# Mutating a nanobody against a DUF3240 protein

A tryptophan on a helix, with acidic residues nearby and a second helix alongside, marks the binding site on this target, a DUF3240 domain-containing protein from a Gammaproteobacteria bacterium. The binder is a nanobody. Nothing here is made or tested in a laboratory: all structures and binding effects are predictions.

Target sequence: MNDTEALVTLNVPPDLEEQIVDWLLAREDGTGFTSFPVYGHSTSHAGLSPTEQVTGRQRRQQFQIQIRADNVNAFIDNVRQSFGAAGIHYWVLPLTLGGHLAAPT

Starting nanobody: DVQLVESGGGLVNPGGSLRLSCAASGRTFRLFVMGWFRQAPGKEREFVVAINGNGDTFDAVSLEGRFTISRDNAKNTVYLQINSLRPEDTAVYYCASLILLDVSGGYIRFKIYYWGQGTLVTVSS

In silico complex, binder last:
């Protein structure tokens, strides 16, 4: 039951990309992650460039981190302590299955 | 991309109080944990206290709560209130922007991104 994994998604301001990468890499639990740019869509113009204000699109960086389900709360608490107030959005999805297809030893 | 300028240092009597200020420039102030470090003559720079964007504080255990950090995000300014000053508090005090990597286990791990120039605090007898 508690051997299941979850996918944590962090949607962050692009100015934080390097710091989030540094933070994730500094973790010593071997957690891997992927990241990609996205657009956020909002009716609010706060923090948007002139082009973003016209389109209503805000550039964001999104991170996906696969971790054990029983570690999710601690992980989110650590993110809050390190990057609270930084405008990070997050959500968590349970994983039915996840793995790594490694070469035979 | 971030400049940090400390002020408020000076000469104070033992038992006195002092408030240091750190003015930050640039867009990243709100995104960083802000902290104070100090370096006494002939010693390594040491962590004093930090504050995250939510206002949670993280202090060095050995400083007995005499150091209080606060931040004003509207002014891009961090403050350090130092009470009950002792001669051993004589040091250059540095403001820093950082991220917290781990605060568990009684140790605080961090990575420093920007340092200020420092402000001298001297506690005389």
């Amino acid at each position: 039951m508690n051997d299941t994994e979850a996918l944590v998604t962090l949607n962050v301001p692009p100015d934080l990309e390097e710091q989030i990468v540094d933070w994730l890499l500094a973790r010593e639990d071997g957690t891997g992650f992927t990241s990609f740019p996205v657009y956020g869509h909002s009716t609010s113009h706060a923090g948007l460039s002139p082009t973003e204000q016209v389109t209503g699109r805000q550039r964001r960086q999104q991170f996906q981190i696969q971790i054990r389900a029983d570690n999710v709360n601690a992980f989110i608490d650590n993110v809050r302590q390190s990057f609270g107030a930084a405008g990070i959005h997050y959500w968590v999805l349970p994983l039915t299955l996840g793995g790594h297809l490694a070469a035979p030893t | 991309d971030v400049q940090l300028v400390e002020s408020g240092g000076g000469l104070v009597n033992p038992g006195g109080s002092l408030r240091l200020s750190c003015a930050a420039s640039g867009r990243t102030f709100r995104l960083f944990v802000m902290g104070w470090f100090r370096q006494a003559p002939g010693k390594e720079r040491e962590f004093v206290v930090a504050i995250n964007g939510n206002g949670d504080t993280f202090d060095a255990v050995s400083l007995e709560g005499r150091f209080t950090i606060s931040r004003d995000n509207a002014k891009n300014t961090v403050y350090l209130q130092i009470n009950s000053l002792r001669p051993e508090d004589t040091a250059v005090y540095y403001c820093a922007s950082l991220i917290l990597l781990d605060v568990s286990g009684g140790y605080i791990r961090f990575k420093i991104y920007y340092w200020g120039q420092g402000t001298l605090v001297t506690v005389s007898s």

Numbering is sequential along each chain, rather than by an antibody scheme. Each trial mutates the nanobody's binding loops (CDR1, CDR2 and CDR3) and is compared with the parent, the best design so far. Mutations carry forward only when their trial comes out ahead.

## Trial 1: p.Asn52Thr, p.Ile99Leu, p.Leu101Tyr

Problem: Asn52 (CDR2) hydrogen-bonds to the backbone of target Gln81. In CDR3, Ile99 rests against target Gln19, Trp23 and Phe83, and Leu101 against Trp23 and Ala26. What does reshaping these side chains do?

Solution: Predicted binding is reduced, and no reliable pose emerges. Threonine may be too short for the hydrogen bond, or the new CDR3 shapes may fit poorly around the tryptophan.

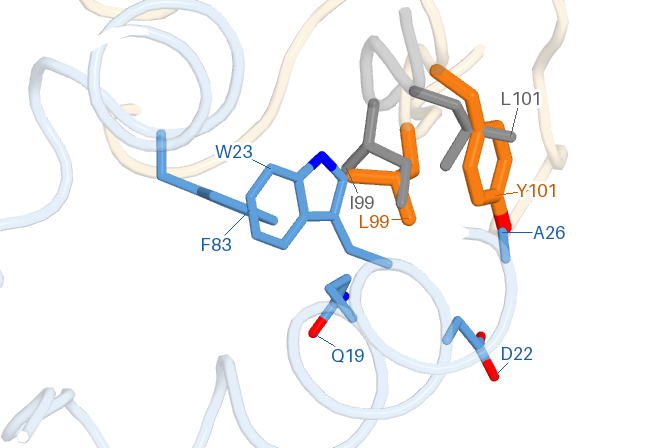
Close-up of p.Ile99Leu and p.Leu101Tyr near target Gln19, Trp23, Ala26 and Phe83, with old side chains gray, new ones orange and target residues blue. Each close-up shows one of several predicted models, with close polar atoms joined by dashes; only those that persist from model to model count as bonds in the text.

## Trial 2: p.Leu31Ser, p.Gly53Tyr, p.Leu100Glu

Problem: Leu31 (CDR1) contacts target Leu16 and Ala86, Gly53 (CDR2) grazes Gly84 and Ala85, and the Leu100 backbone (CDR3) hydrogen-bonds to Trp23 and Ser82. How does the variant compare?

Solution: It comes out behind in the prediction, with its placement uncertain. Serine gives up nonpolar surface, tyrosine may crowd the target's loop, and glutamate may bury a charge.

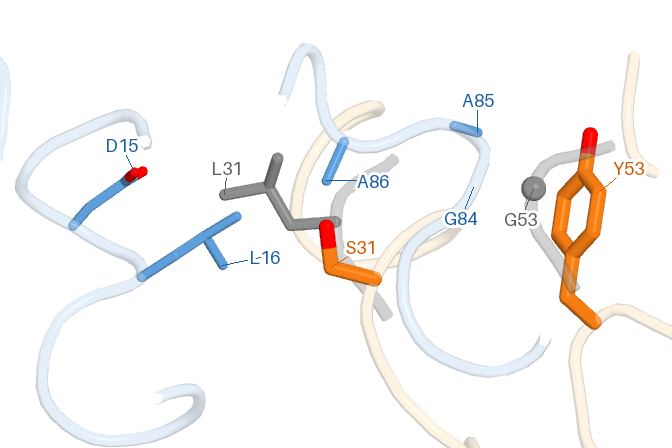
p.Leu31Ser and p.Gly53Tyr beside target Leu16, Gly84, Ala85 and Ala86.

## Trial 3: p.Phe32Trp, p.Val33Ile, p.Tyr113His

Problem: In CDR1, Phe32 touches target Gln19 and Val33 touches Ser82. Tyr113 (CDR3) lies against Gln19 and hydrogen-bonds to Asp22. Where does computed binding go?

Solution: It goes down, and the complex cannot be modelled with confidence. The larger CDR1 residues may lack room, and histidine may fall short of the target's Asp22.

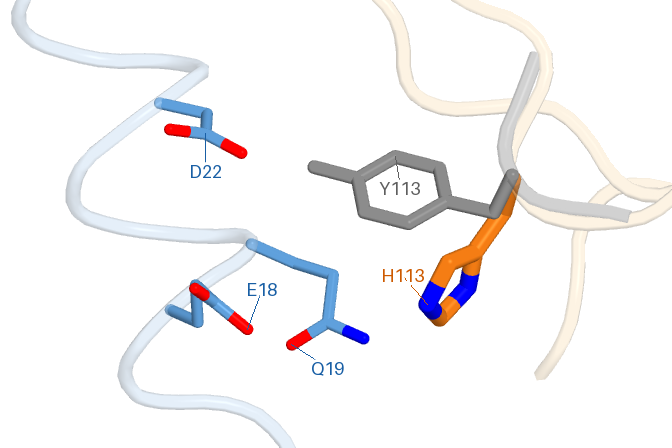
p.Tyr113His, laid onto the parent's pose, near target Glu18, Gln19 and Asp22.

## Trial 4: p.Val33Trp, p.Leu100Asn, p.Leu101Asp

Problem: Val33 meets target Ser82, the Leu100 backbone bonds to Trp23 and Ser82, and Leu101 covers Trp23 and Ala26. What follows from a large ring and a more polar CDR3?

Solution: The result is a predicted loss, without a dependable pose. Aspartate probably suits the target's nonpolar Trp23 and Ala26 poorly, though the other mutations could contribute.

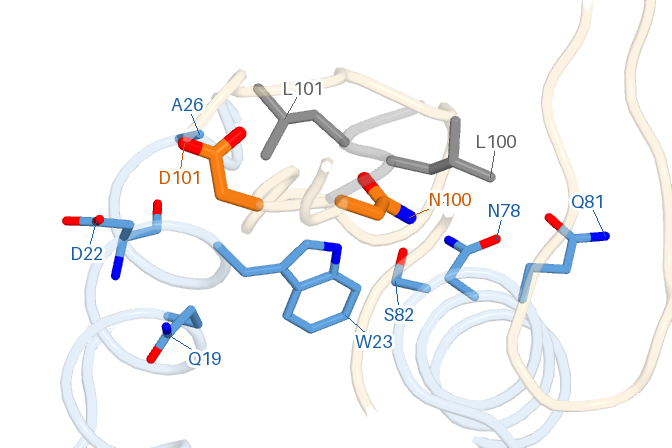
p.Leu100Asn and p.Leu101Asp, laid onto the parent's pose, near target Trp23, Ala26 and Ser82.

## Trial 5: p.Arg27Tyr, p.Asn52Ser, p.Tyr113His

Problem: The nanobody's Arg27 (CDR1) forms a salt bridge with target Asp15, while Asn52 hydrogen-bonds to the Gln81 backbone and Tyr113 to Asp22. What happens when these polar groups change?

Solution: The set is predicted to weaken binding. No trustworthy pose shows which bonds survive, but disturbing several polar links together may cost too much.

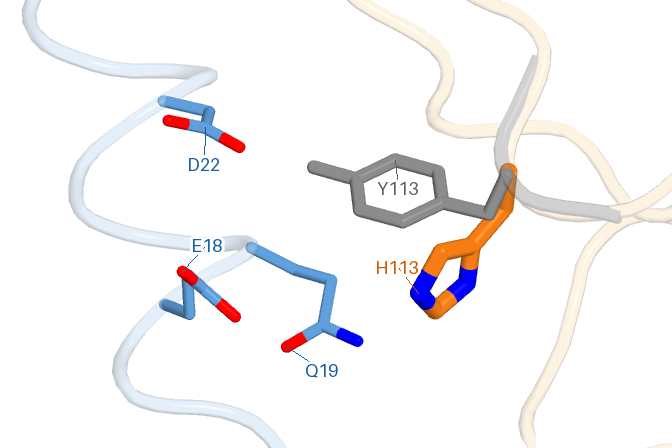
p.Tyr113His, superimposed on the parent's pose, with target Glu18, Gln19 and Asp22.

## Trial 6: p.Arg30His, p.Ile99Val, p.Leu101Gly

Problem: Arg30 (CDR1) only brushes target Ala85, while Ile99 and Leu101 both lean on Trp23. How do smaller residues fare?

Solution: Computed binding goes down, and the docking is unresolved. Glycine removes a whole side chain from the target's tryptophan and may loosen the loop, which makes it a plausible cause.

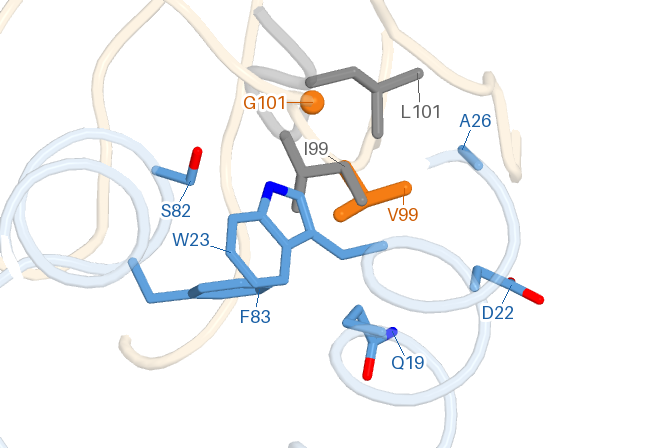
p.Ile99Val and p.Leu101Gly near target Gln19, Trp23, Ala26 and Phe83.

## Trial 7: p.Leu100Ser, p.Val103Thr, p.Tyr113Ile

Problem: In CDR3, the Leu100 backbone bonds to target Trp23 and Ser82, Val103 skims Gln81, and Tyr113 engages Gln19 and Asp22. What is the effect?

Solution: Predicted binding is reduced, with no clear pose. Isoleucine cannot replace the tyrosine's hydrogen bond. Serine keeps its backbone groups, but may hold them in place less well than leucine.

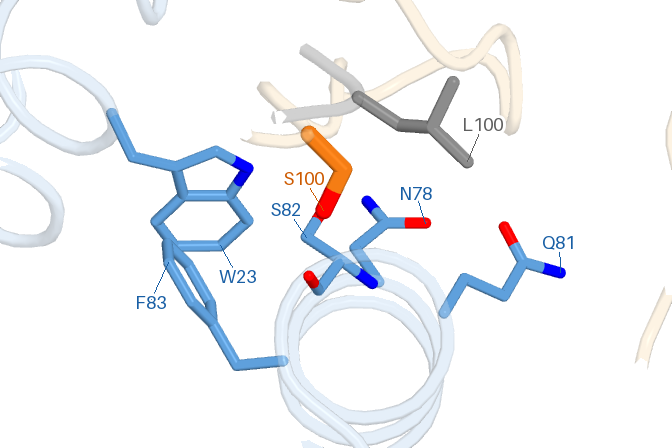
p.Leu100Ser, laid onto the parent's pose, near target Trp23, Gln81 and Ser82.

## Trial 8: p.Gly53Ala, p.Leu101Phe, p.Tyr113Arg

Problem: Gly53 lightly touches target Gly84 and Ala85, Leu101 sits on Trp23 and Ala26, and Tyr113 meets Gln19 and Asp22. Gain, loss or neither?

Solution: This is a predicted loss, and the pose is unreliable. Arginine could pair with the target's Asp22 but lacks tyrosine's ring, and even a methyl group may disturb the loop at position 53.

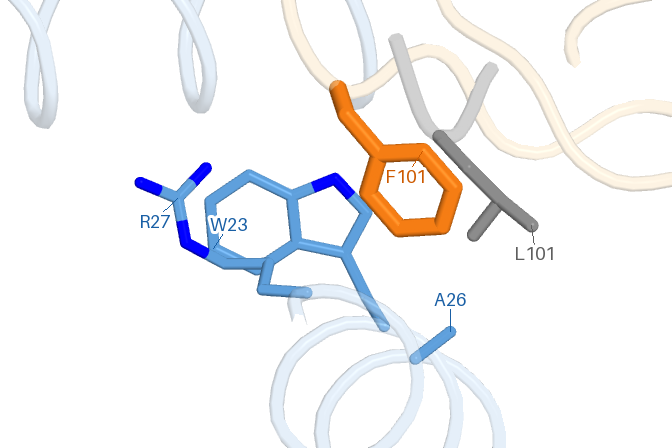
p.Leu101Phe beside target Trp23, Ala26 and Arg27.

## Trial 9: p.Gly53Ile, p.Asn54Ile, p.Lys111Asn

Problem: In CDR2, Gly53 skirts target Gly84 and Ala85, and Asn54 contacts Gly84 and hydrogen-bonds to the Ala85 backbone. Lys111 (CDR3) forms a salt bridge with Asp22. How does this set perform?

Solution: The variant comes out behind in the prediction and has no convincing pose. Asparagine removes the charge facing the target's Asp22, and adjacent isoleucines may strain CDR2.

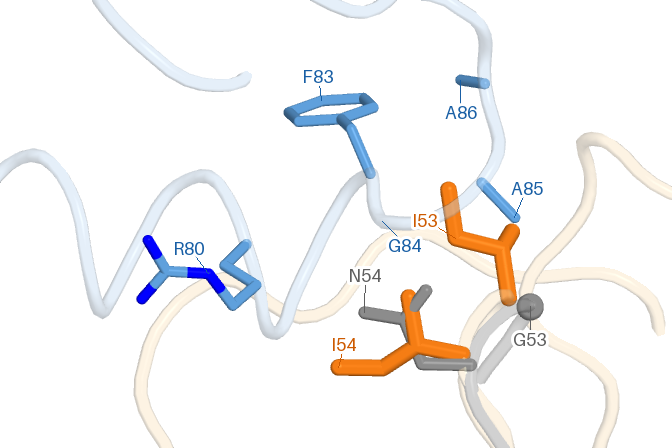
p.Asn54Ile and p.Gly53Ile, laid onto the parent's pose, near target Arg80, Gly84 and Ala85.

## Trial 10: p.Arg27Lys, p.Val103Leu, p.Arg109Tyr

Problem: The nanobody's Arg27 pairs with target Asp15. In CDR3, Val103 grazes Gln81, and Arg109 grazes Ala26 and Glu28. What do these swaps do?

Solution: They are predicted to weaken binding and leave the pose in doubt. The parent's contacts offer little explanation, though tyrosine removes a positive charge near the target's Glu28.

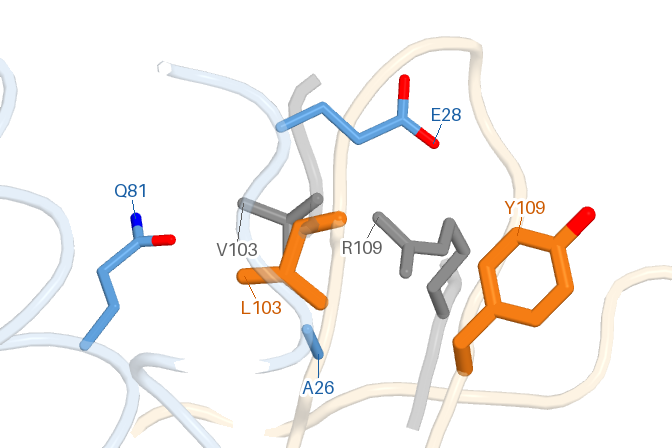
p.Val103Leu and p.Arg109Tyr near target Ala26, Glu28 and Gln81.

## Trial 11: p.Phe32Trp, p.Phe58Leu, p.Arg109Glu

Problem: Phe32 rests on target Gln19 and Phe58 (CDR2) on Gln81, while Arg109 just reaches Ala26 and Glu28. What do two size changes and a charge reversal bring?

Solution: Computed binding goes down, with no settled pose. The new glutamate may repel the target's Glu28, and either phenylalanine replacement could spoil the fit. The starting nanobody remains the parent.

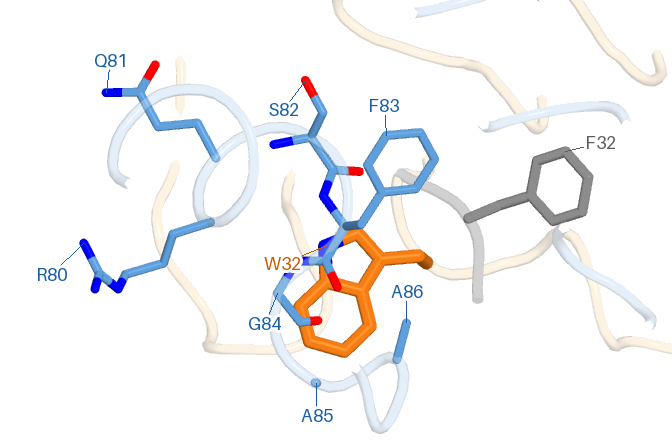
p.Phe32Trp, laid onto the parent's pose, with target residues Arg80 through Ala86.

## Trial 12: p.Asn54Gln, p.Ile99Val, p.Leu101Phe

Problem: Asn54 contacts target Gly84 and the Ala85 backbone. Ile99 meets Gln19, Trp23 and Phe83, and Leu101 meets Trp23 and Ala26. How does this combination compare?

Solution: Predicted binding is essentially unchanged, so the parent stays. Val99 and Phe101 keep their predecessors' partners. Gln54 still touches target Gly84 but drops the hydrogen bond, and Phe58 leaves Gln81. Valine and phenylalanine appear tolerable here, which points toward their companion mutations in trials 6 and 8.

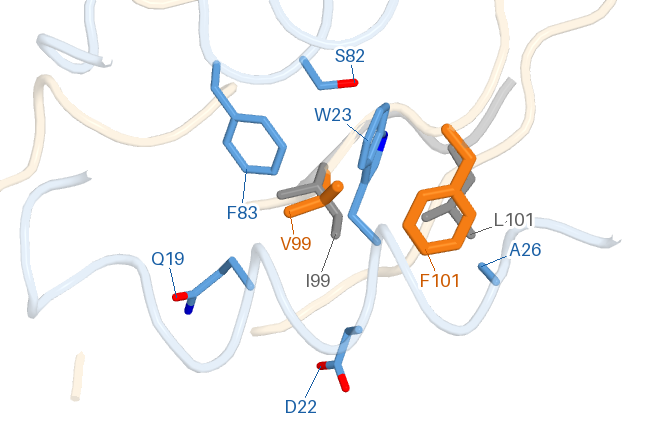
p.Ile99Val and p.Leu101Phe around target Gln19, Trp23, Ala26 and Phe83.

## Trial 13: p.Asp102Pro, p.Gly106Ser, p.Ile112Val

Problem: Asp102, Gly106 and Ile112 all lie in CDR3, and none touches the target consistently. What does changing them do?

Solution: The result is a large predicted gain, and this variant becomes the parent. Pro102 nestles against target Trp23, Ala26, Arg27 and Asn78, while Ser106 and Val112 make no lasting contact. Proline probably helps by adding nonpolar surface at the tryptophan and stiffening the loop, although it is never tried alone.

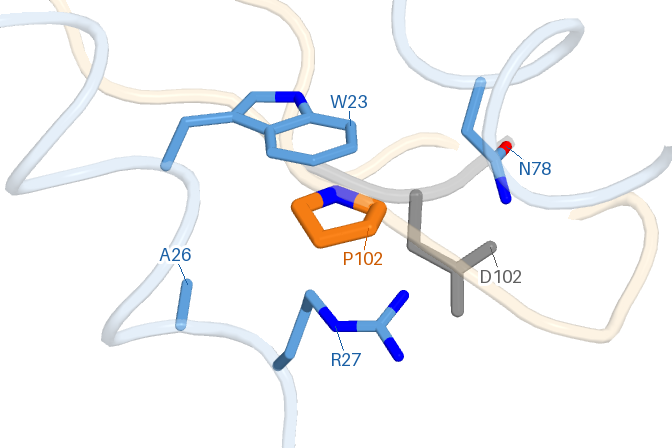
p.Asp102Pro beside target Trp23, Ala26, Arg27 and Asn78.

## Trial 14: p.Ile99Glu, p.Pro102Ala, p.Val103Leu

Problem: Ile99 contacts target Gln19, Trp23 and Phe83, Pro102 contacts Trp23, Ala26, Arg27 and Asn78, and Val103 now brushes Asn78. What is the outcome?

Solution: The variant comes out far behind in the prediction, with no credible pose. Glutamate likely puts a charge against the target's aromatic rings, while alanine gives up proline's rigidity and some of its surface.

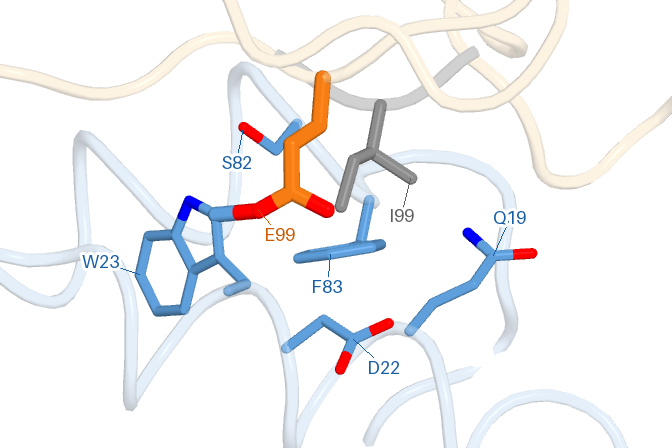
p.Ile99Glu near target Gln19, Asp22, Trp23 and Phe83.

## Trial 15: p.Phe58Ile, p.Ile99Asp, p.Tyr113Phe

Problem: Phe58 lies on target Gln81, Ile99 on Gln19, Trp23 and Phe83, and Tyr113 on Gln19 with a hydrogen bond to Asp22. How does the interface respond?

Solution: Predicted binding is greatly reduced. Asp99 hydrogen-bonds to target Gln19 and still touches Trp23, but loses Phe83. Ile58 has no steady partner, and Phe113, lacking the hydroxyl, loses Asp22 and hardly reaches Gln19. CDR1 gives up contacts with target Asp15, Leu16 and Gln19. New CDR2 hydrogen bonds to the target's backbone and an Arg109 contact with target Glu28 apparently cannot compensate.

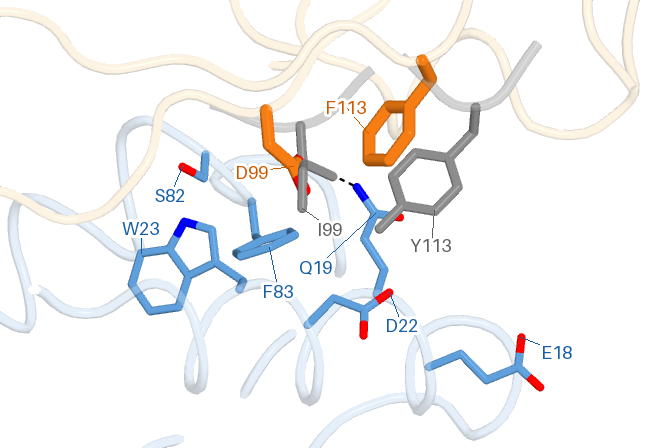
p.Ile99Asp and p.Tyr113Phe near target Gln19, Asp22, Trp23 and Phe83.

## Trial 16: p.Phe32Arg, p.Phe58His, p.Ile99Tyr

Problem: Phe32 contacts target Gln19, Phe58 contacts Gln81, and Ile99 sits among Gln19, Trp23 and Phe83. What do more polar replacements do?

Solution: They bring a large predicted loss and an undetermined pose. Tyrosine may be too bulky at position 99, and arginine and histidine may cover the target's glutamines less well than phenylalanine.

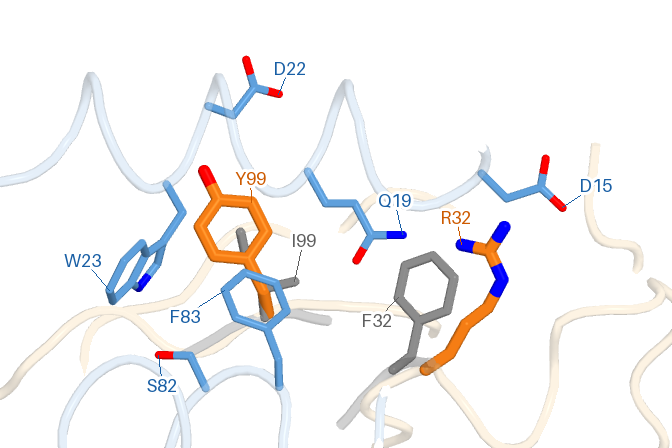
p.Ile99Tyr and p.Phe32Arg near target Asp15, Gln19, Trp23 and Phe83.

## Trial 17: p.Arg27Asn, p.Asn54Leu, p.Lys111Arg

Problem: The nanobody's Arg27 forms a salt bridge with target Asp15, and Lys111 forms one with Asp22. Asn54 touches Gly84. Which way does the prediction move?

Solution: Computed binding goes up, and these mutations are kept. Leu54 reaches target Arg80 as well as Gly84, and Arg111 keeps the Asp22 salt bridge while also lying against that residue. Asn27 only grazes Asp15, but the nanobody's Arg30 now pairs with it and contacts Ala86. The added packing may explain the gain, though no mutation is isolated.

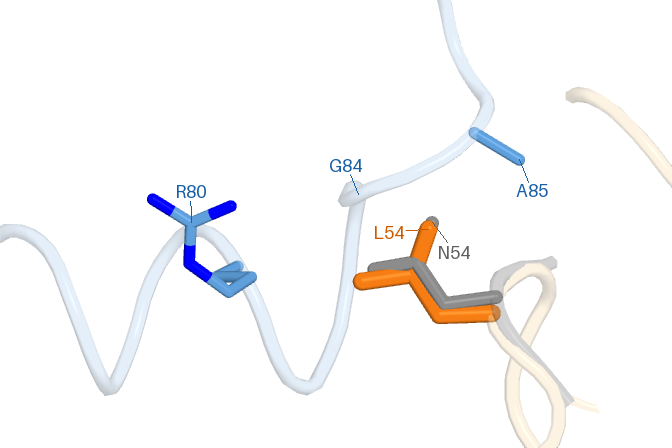
p.Asn54Leu beside target Arg80, Gly84 and Ala85.

## The resulting design

The best design combines the mutations of trials 13 and 17. It comes out far ahead of the start in the prediction, and its interface is modelled with confidence.

Final nanobody: DVQLVESGGGLVNPGGSLRLSCAASGNTFRLFVMGWFRQAPGKEREFVVAINGLGDTFDAVSLEGRFTISRDNAKNTVYLQINSLRPEDTAVYYCASLILLPVSGSYIRFRVYYWGQGTLVTVSS

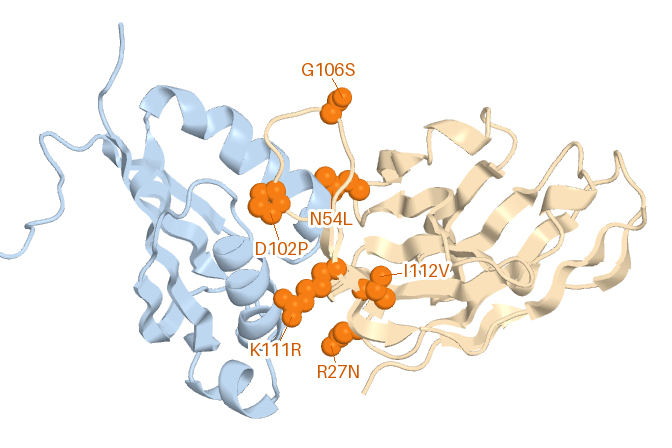
The whole final complex, with the target pale blue, the nanobody pale orange and side chains that differ from the start as orange spheres.

## What this target wants from a binder

The predictions favor nonpolar CDR3 residues around target Trp23: isoleucine or valine at 99, leucine or phenylalanine at 101, and proline at 102. Between them, Leu100 hydrogen-bonds through its backbone to target Trp23 and Ser82.

At the acidic residues, they favor positive charges and hydrogen-bond donors. Arg30 pairs with target Asp15, Arg111 and Tyr113 with Asp22, and Arg109 and Tyr107 with Glu28. Elsewhere, the nanobody's Leu31, Phe32, Val33, Leu54 and Phe58 supply packing, while Asn52 bonds to the backbone of target Gln81.

The predictions disfavor variants with acidic residues at 99 through 101, tyrosine at 99, any tested side chain in place of Gly53, or a replacement for Tyr113. Because mutations always come in groups, these are patterns rather than separate effects of single residues.